Engineer: The target is a flavohemoprotein from Zhongshania, possibly a single domain of it: MTPTQIYTVQSQLHTIKAIGKPFAKVFYARLFQLAPDLRGQFACDSKTKDRKLINTLCTTVNSLQNIDGLRVVAHNMAQRHKEQGINERHYDLFIQAMLETLEMALGNELRGNALGAWKELLAMLKSTLMEVSHRPAIQHAEWGREIPMALAS

The starting design is a 67-residue minibinder: MEELIEALARSPRLTRREKAERLREALEEEGEDPEEIKRAVLEDPDFLEKLARGYRRVREFLRREGR

Modelled complex:
Amino acid sequence: MTPTQIYTVQSQLHTIKAIGKPFAKVFYARLFQLAPDLRGQFACDSKTKDRKLINTLCTTVNSLQNIDGLRVVAHNMAQRHKEQGINERHYDLFIQAMLETLEMALGNELRGNALGAWKELLAMLKSTLMEVSHRPAIQHAEWGREIPMALAS
Amino acid sequence: MEELIEALARSPRLTRREKAERLREALEEEGEDPEEIKRAVLEDPDFLEKLARGYRRVREFLRREGR
């Protein structure tokens, strides 16, 4: 992403945060229309999941200039998603629902370079999630430990 | 909140600083942390108009889906 695209996405994130919970409600409405099988995985209270969505977007945008930071966050997310049975098809539907919601919230401002920037951001997040889900659990331990934080102390 | 955002976006009498503070107060009352949003209002003269349009579109979708 170019510096101008990063700036545009960061600026548009402020609009999304200001809309807040209504944005998240639209996203989940679209997601569950596309993937009804995901409703069970999001059975936690609606305020919690709405907040997690906005926080994930914020973290992803704020990590655009720090891919190593994004990889750490994505590792934790990918572990939870694997335990929940979330797969690549679900990530594609997540991206589709998110882009539809962004288009609704941002309207004409999402066209052209802005749309390309958001698509690239979401593809980067998906690619990072897929990448870290294929890594051995011990990559974080670097000294041959079997699990990242499993220390027999 | 929709009515407030539209009123702020259209107000000819309030300065951008006053508009930013009023939006910050409304968002803080709702339990959000709005300091970045206050800054966005101050830094982008079109921010409130863009927000008003986006908020309206999102709320209209939710009303339709609710029925």

Where do they meet?

Analyst: Every structure and outcome here is a computed prediction, with no experimental check. The binder's third helix sets E36, I37 and A40 against target H14, and E36 forms a salt bridge with target K17. Its fourth helix runs from F47, on target H14 and T15, through Y55, V58, F61 and L62, which cover a largely hydrophobic target patch including I19, P22, V26, M104 and A105.

Engineer: Will the target be bound less tightly after P12R+R59M?

Analyst: No, more tightly, the prediction says, and both mutations are carried forward. Binder loop position 12 has no lasting target contact either way. At 59, methionine rests on target P22 as arginine does. A nonpolar side chain may suit that ring better, but neither mutation can be credited alone.

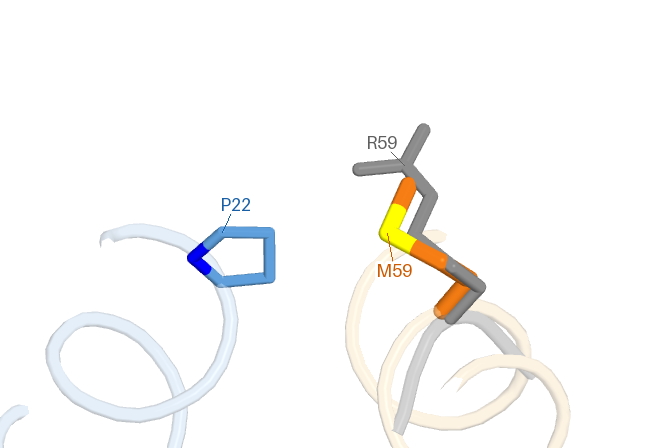
R59M beside target P22, with the old side chain gray, the new one orange and the target blue. These views use one predicted model apiece and draw its polar contacts as dashes; the text follows the consensus of the predictions, so the two can differ.

Engineer: If we make L27P+R57I, do we lose affinity?

Analyst: Yes, predicted affinity falls, so the pair is dropped. Isoleucine touches target M104 but cannot replace arginine's hydrogen bonds to the backbone of target M104 and A105. Proline loses a faint contact with target A18 and may distort the binder's second helix.

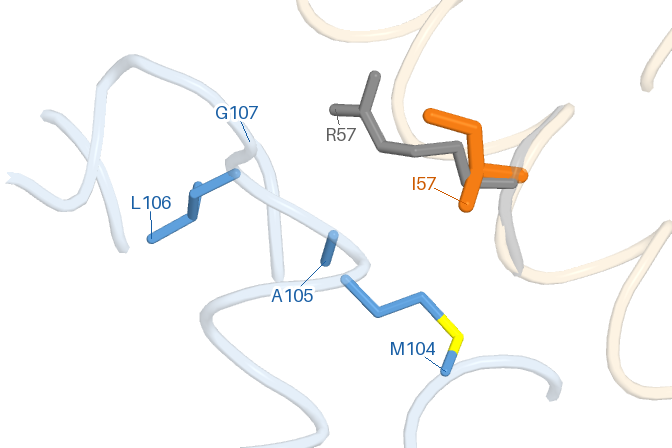
R57I beside target M104 and A105.

Engineer: Is binding stronger or weaker with F47L+Y55L?

Analyst: Weaker, as modelled, so neither stays. Binder F47 lies against target H14 and T15, whereas leucine only grazes T15. Binder L55 keeps target I19 and adds P22. Losing either aromatic ring could be responsible.

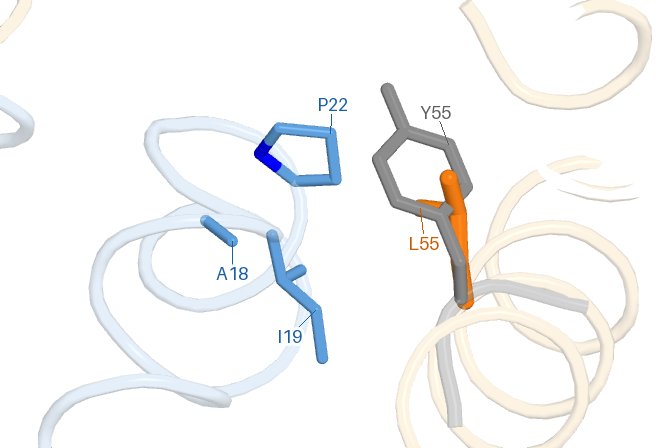
Y55L beside target A18, I19 and P22.

Engineer: Will V58Q+F61L loosen the hold on the target?

Analyst: Yes, predicted binding is far weaker, and the mutant is discarded. Glutamine gains a hydrogen bond to the backbone of target T101, but loses M104 and puts a polar amide in greasy surroundings, which is probably costly. At binder 61, leucine gives up target A29 and R30.

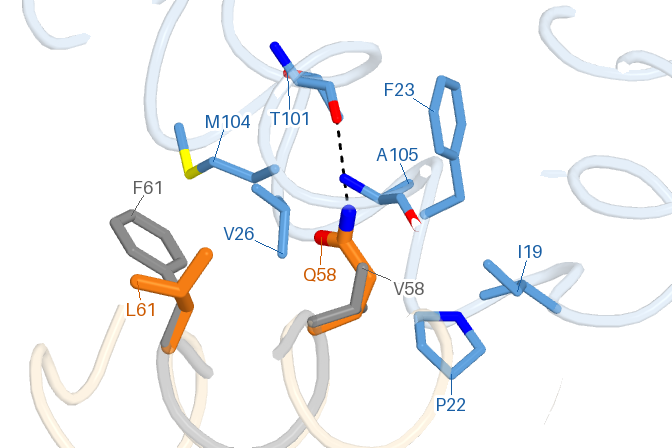
V58Q+F61L with target I19, V26, T101 and M104.

Engineer: Does V58I cost us affinity?

Analyst: No, computed affinity is about the same, so valine stays for now. The slightly larger isoleucine reaches target F23 and loses M104, apparently an even trade.

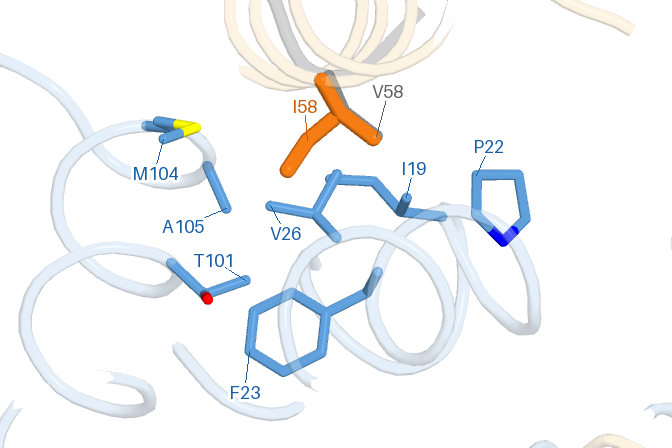
V58I among target I19, F23, V26 and M104.

Engineer: Which word fits Y55M+L62Y, stronger or weaker?

Analyst: Weaker, by prediction, and it is set aside. Methionine at 55 still meets target I19. Binder L62 spans target P22, K25 and V26, while tyrosine keeps only K25. That lost hydrophobic packing may matter, though the two mutations aren't separated.

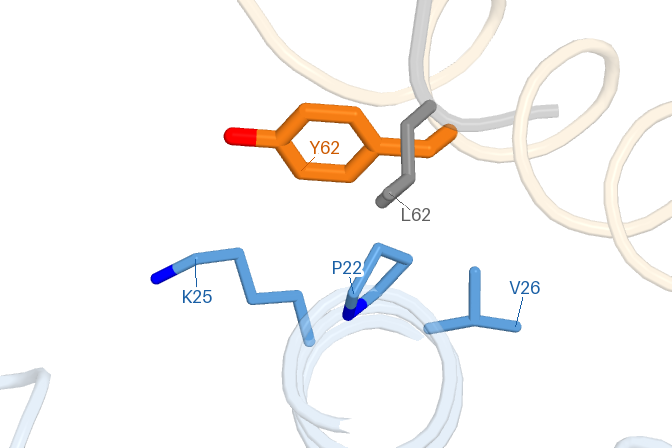
L62Y beside target P22, K25 and V26.

Engineer: Will the target be held less tightly after Y55L+V58L?

Analyst: Yes, looser binding is expected, so the best design so far stands. Binder position 55 shifts from target I19 to P22, while 58 loses P22, and binder R57 loses its hydrogen bond to target A105. Both new residues are hydrophobic, so shape is the likelier problem.

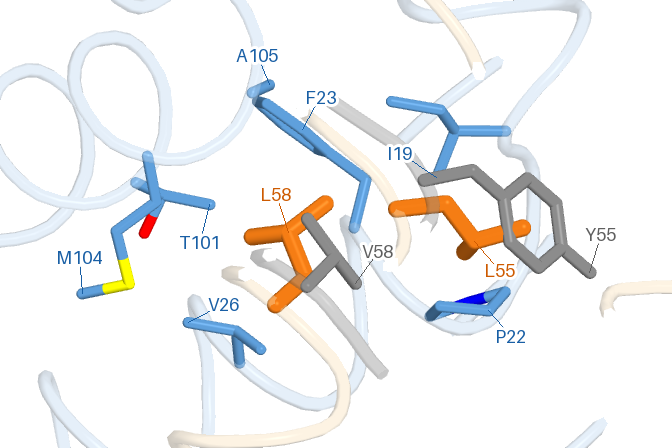
Y55L+V58L with target I19, P22, V26 and A105.

Engineer: If we make E25R+V58I, does affinity drop?

Analyst: No, predicted affinity rises, making this the best design so far. Isoleucine again swaps target M104 for F23. Since V58I alone is neutral, E25R seems to contribute, by itself or in combination. Binder position 25 has no stable target contact before or after, so the contacts don't explain how.

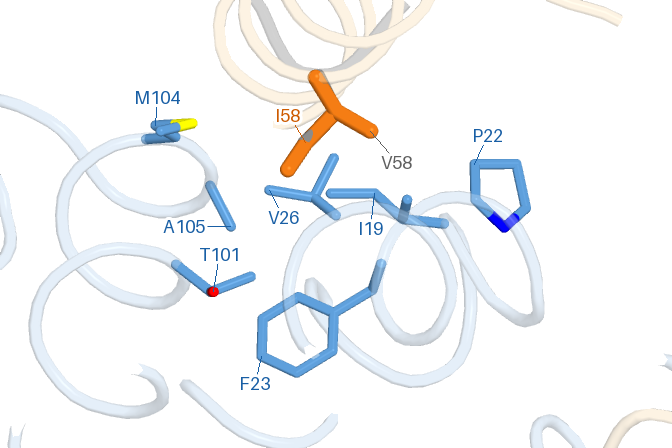
V58I among target I19, P22, F23 and V26.

Engineer: Stronger or weaker for I58E?

Analyst: Far weaker in the prediction, so isoleucine stays. Glutamate loses target P22, though it gains M104 and a hydrogen bond to the backbone of A105. Burying a carboxylate among hydrophobic residues probably costs much more than that repays. A salt bridge from binder D33 to target K17 also disappears.

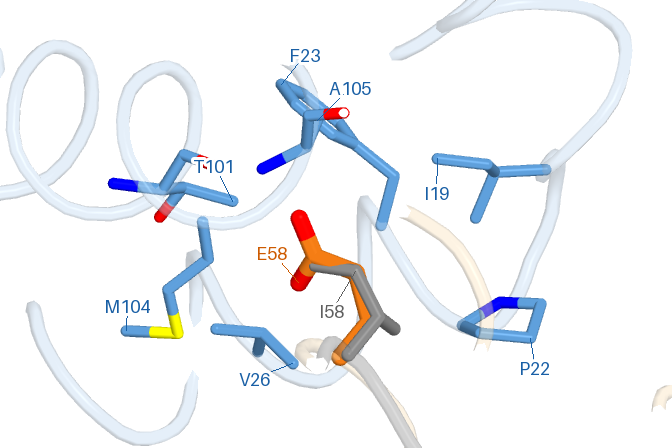
I58E among target F23, V26, M104 and A105.

Engineer: Will binding be looser after R57I+I58Y?

Analyst: Yes, it is predicted to be much looser, and both are dropped. The binder can no longer be placed reliably, so there are no new contacts to read. Tyrosine may be too bulky for the space isoleucine fills, but position 57 changes too.

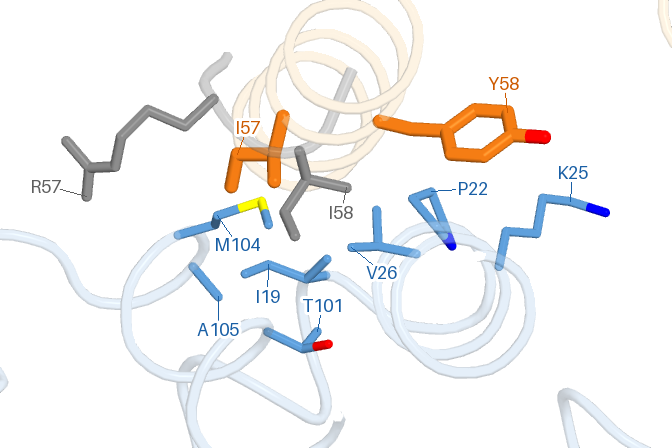
R57I+I58Y with target I19, P22, V26 and M104.

Engineer: Do we lose affinity with R57F?

Analyst: No, modelled affinity roughly holds, and without a gain arginine stays. Phenylalanine only brushes target M104, giving up arginine's packing and backbone hydrogen bond there. That bond appears dispensable.

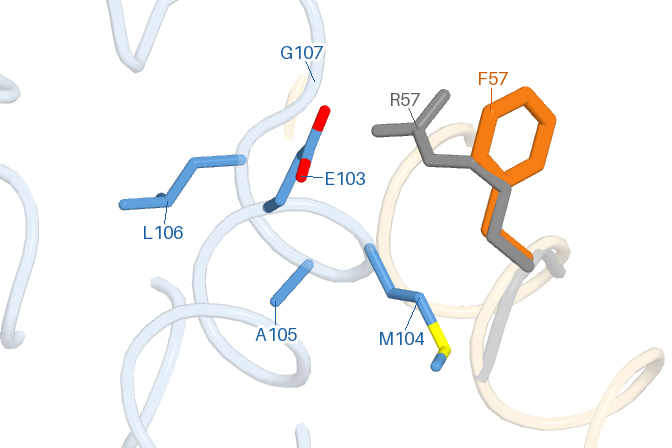
R57F near target E103, M104 and A105.

Engineer: Pick the word for the I58L mutant's binding: stronger or weaker?

Analyst: Neither; it is computed to be about equal, and we keep isoleucine. Leucine exchanges target P22 for M104, while binder Y55 picks up P22. This tolerance hints that Y55L is the liability in Y55L+V58L, although the backgrounds differ.

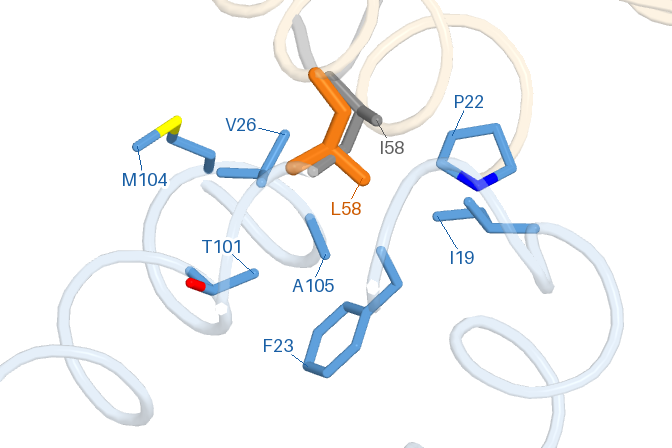
I58L among target I19, P22, F23 and M104.

Engineer: Will the target be bound less tightly after I37Q+A40R?

Analyst: Yes, less tightly, as predicted, so neither is adopted. In the binder's third helix, glutamine keeps target A18 but loses H14, while arginine touches H14 as alanine does. Reduced nonpolar packing or crowding by the long, charged arginine could each explain it.

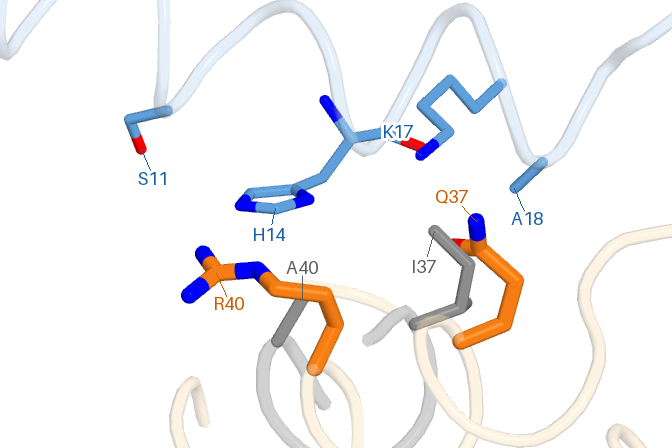
I37Q+A40R beside target H14, K17 and A18.

Engineer: If we make R57Q, does affinity suffer?

Analyst: No, expected affinity is about level, and the design stays as it is. Glutamine lies against target M104 without the backbone hydrogen bond, another sign that the bond adds little.

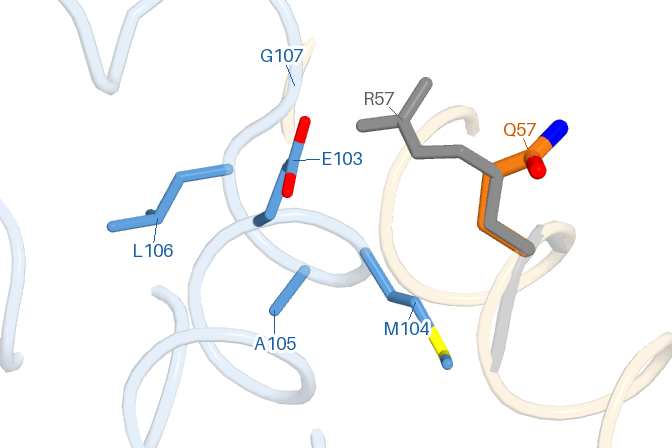
R57Q near target E103, M104 and A105.

Engineer: Does F47T bind more strongly or more weakly?

Analyst: More weakly, by prediction, so phenylalanine remains. Its ring covers target H14 and T15, whereas threonine makes no lasting contact, and binder E36 also stops packing against H14. The small polar side chain probably cannot span the gap.

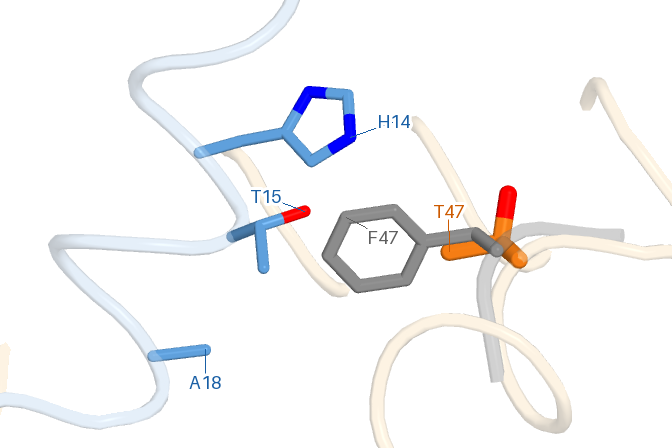
F47T near target H14, T15 and A18.

Engineer: Will I58Y+F61L weaken the grip?

Analyst: Yes, modelled binding is far weaker, and the pair is rejected. No trustworthy arrangement of the complex emerges. Both mutants carrying tyrosine at binder 58 behave this way, which points to excess bulk there, although neither isolates it.

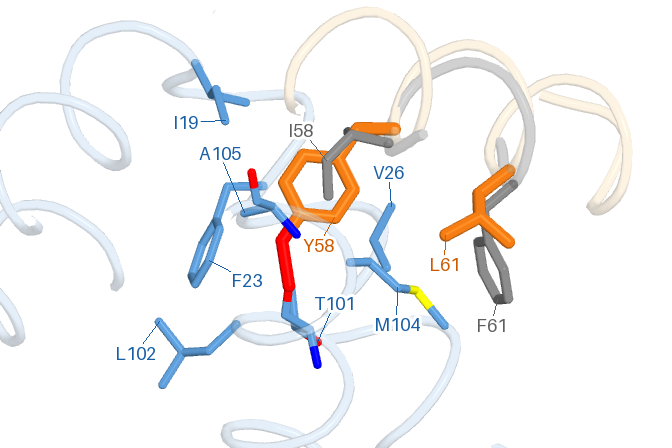
I58Y+F61L with target I19, F23, V26 and M104.

Engineer: If we make Y55F+F61A, do we lose affinity?

Analyst: Yes, computed affinity falls, so neither is kept. Binder F55 retains target I19 and adds P22. Alanine at 61 still touches target V26 and M104, but a methyl group presumably buries less surface than a ring. Losing tyrosine's hydroxyl might also count.

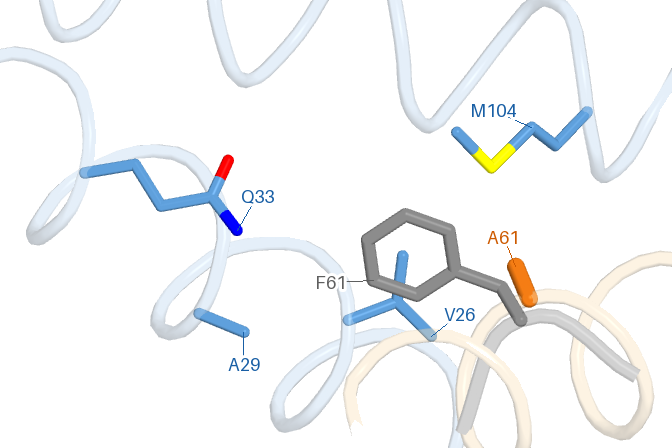
F61A beside target V26, A29 and M104.

Engineer: Stronger or weaker with I58M+M59R?

Analyst: Much weaker, the prediction says, so both are discarded. Methionine at 58 keeps isoleucine's partners and adds target T101 and M104, and arginine at 59 still meets target P22. Binder D33 loses its salt bridge to target K17. Methionine's flexibility or the restored charge may hurt, but the contacts don't explain so large a drop.

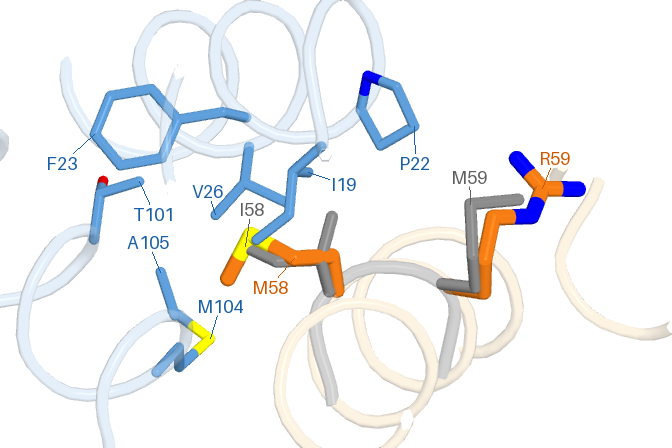
I58M+M59R with target P22, F23, T101 and M104.

Engineer: Will the target be bound less tightly after G31V?

Analyst: No, tighter binding is predicted, and the mutation is kept. In this binder loop, glycine grazes target R51, while valine lightly touches target K17 and A18. The salt bridge from binder D33 to target K17 is lost here too, so it seems inessential. Valine may stiffen the loop, but the contacts offer no clear explanation.

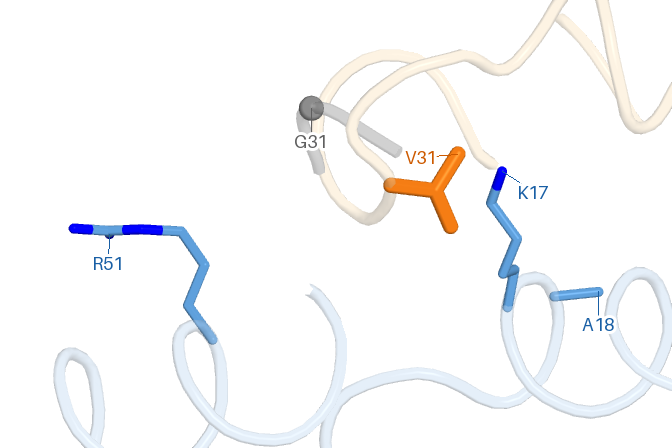
G31V near target K17, A18 and R51.

Engineer: Which design is best overall?

Analyst: The one carrying P12R+E25R+G31V+V58I+R59M, with a confidently modelled interface and far better predicted binding than the start: MEELIEALARSRRLTRREKAERLRRALEEEVEDPEEIKRAVLEDPDFLEKLARGYRRIMEFLRREGR

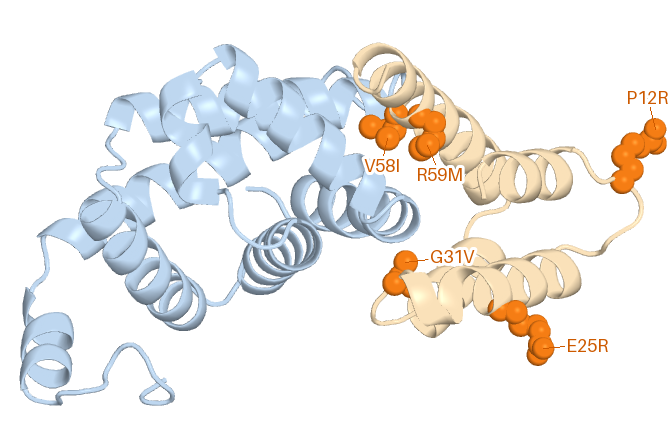
The final complex, with the target pale blue, the binder pale orange and the side chains that differ from the start as orange spheres.

Engineer: What does this target want from a binder?

Analyst: The predictions favor well-fitted hydrophobic packing along the binder's fourth helix. Position 58, facing target I19, P22, F23, V26 and A105, suits a compact, branched, nonpolar side chain: isoleucine, with valine and leucine comparable in single swaps. Glutamate there is strongly disfavored, as are the double mutants containing glutamine, tyrosine or methionine at that position.

Around it, they favor phenylalanine at binder 47, over target H14 and T15. They also support keeping binder Y55, F61, L62, I37 and A40, although that evidence comes from paired mutations. Binder 57 is permissive, accepting arginine, glutamine or phenylalanine. Valine is preferred to glycine at binder 31, and binder R12, R25 and M59 arrive in favorable pairs, so positions with little target contact deserve attention too.

The predictions argue against shrinking the interface's aromatic residues, putting charge or a large ring at 58 and, more tentatively, placing proline in the second helix. They give no reason to sacrifice hydrophobic fit for an extra hydrogen bond.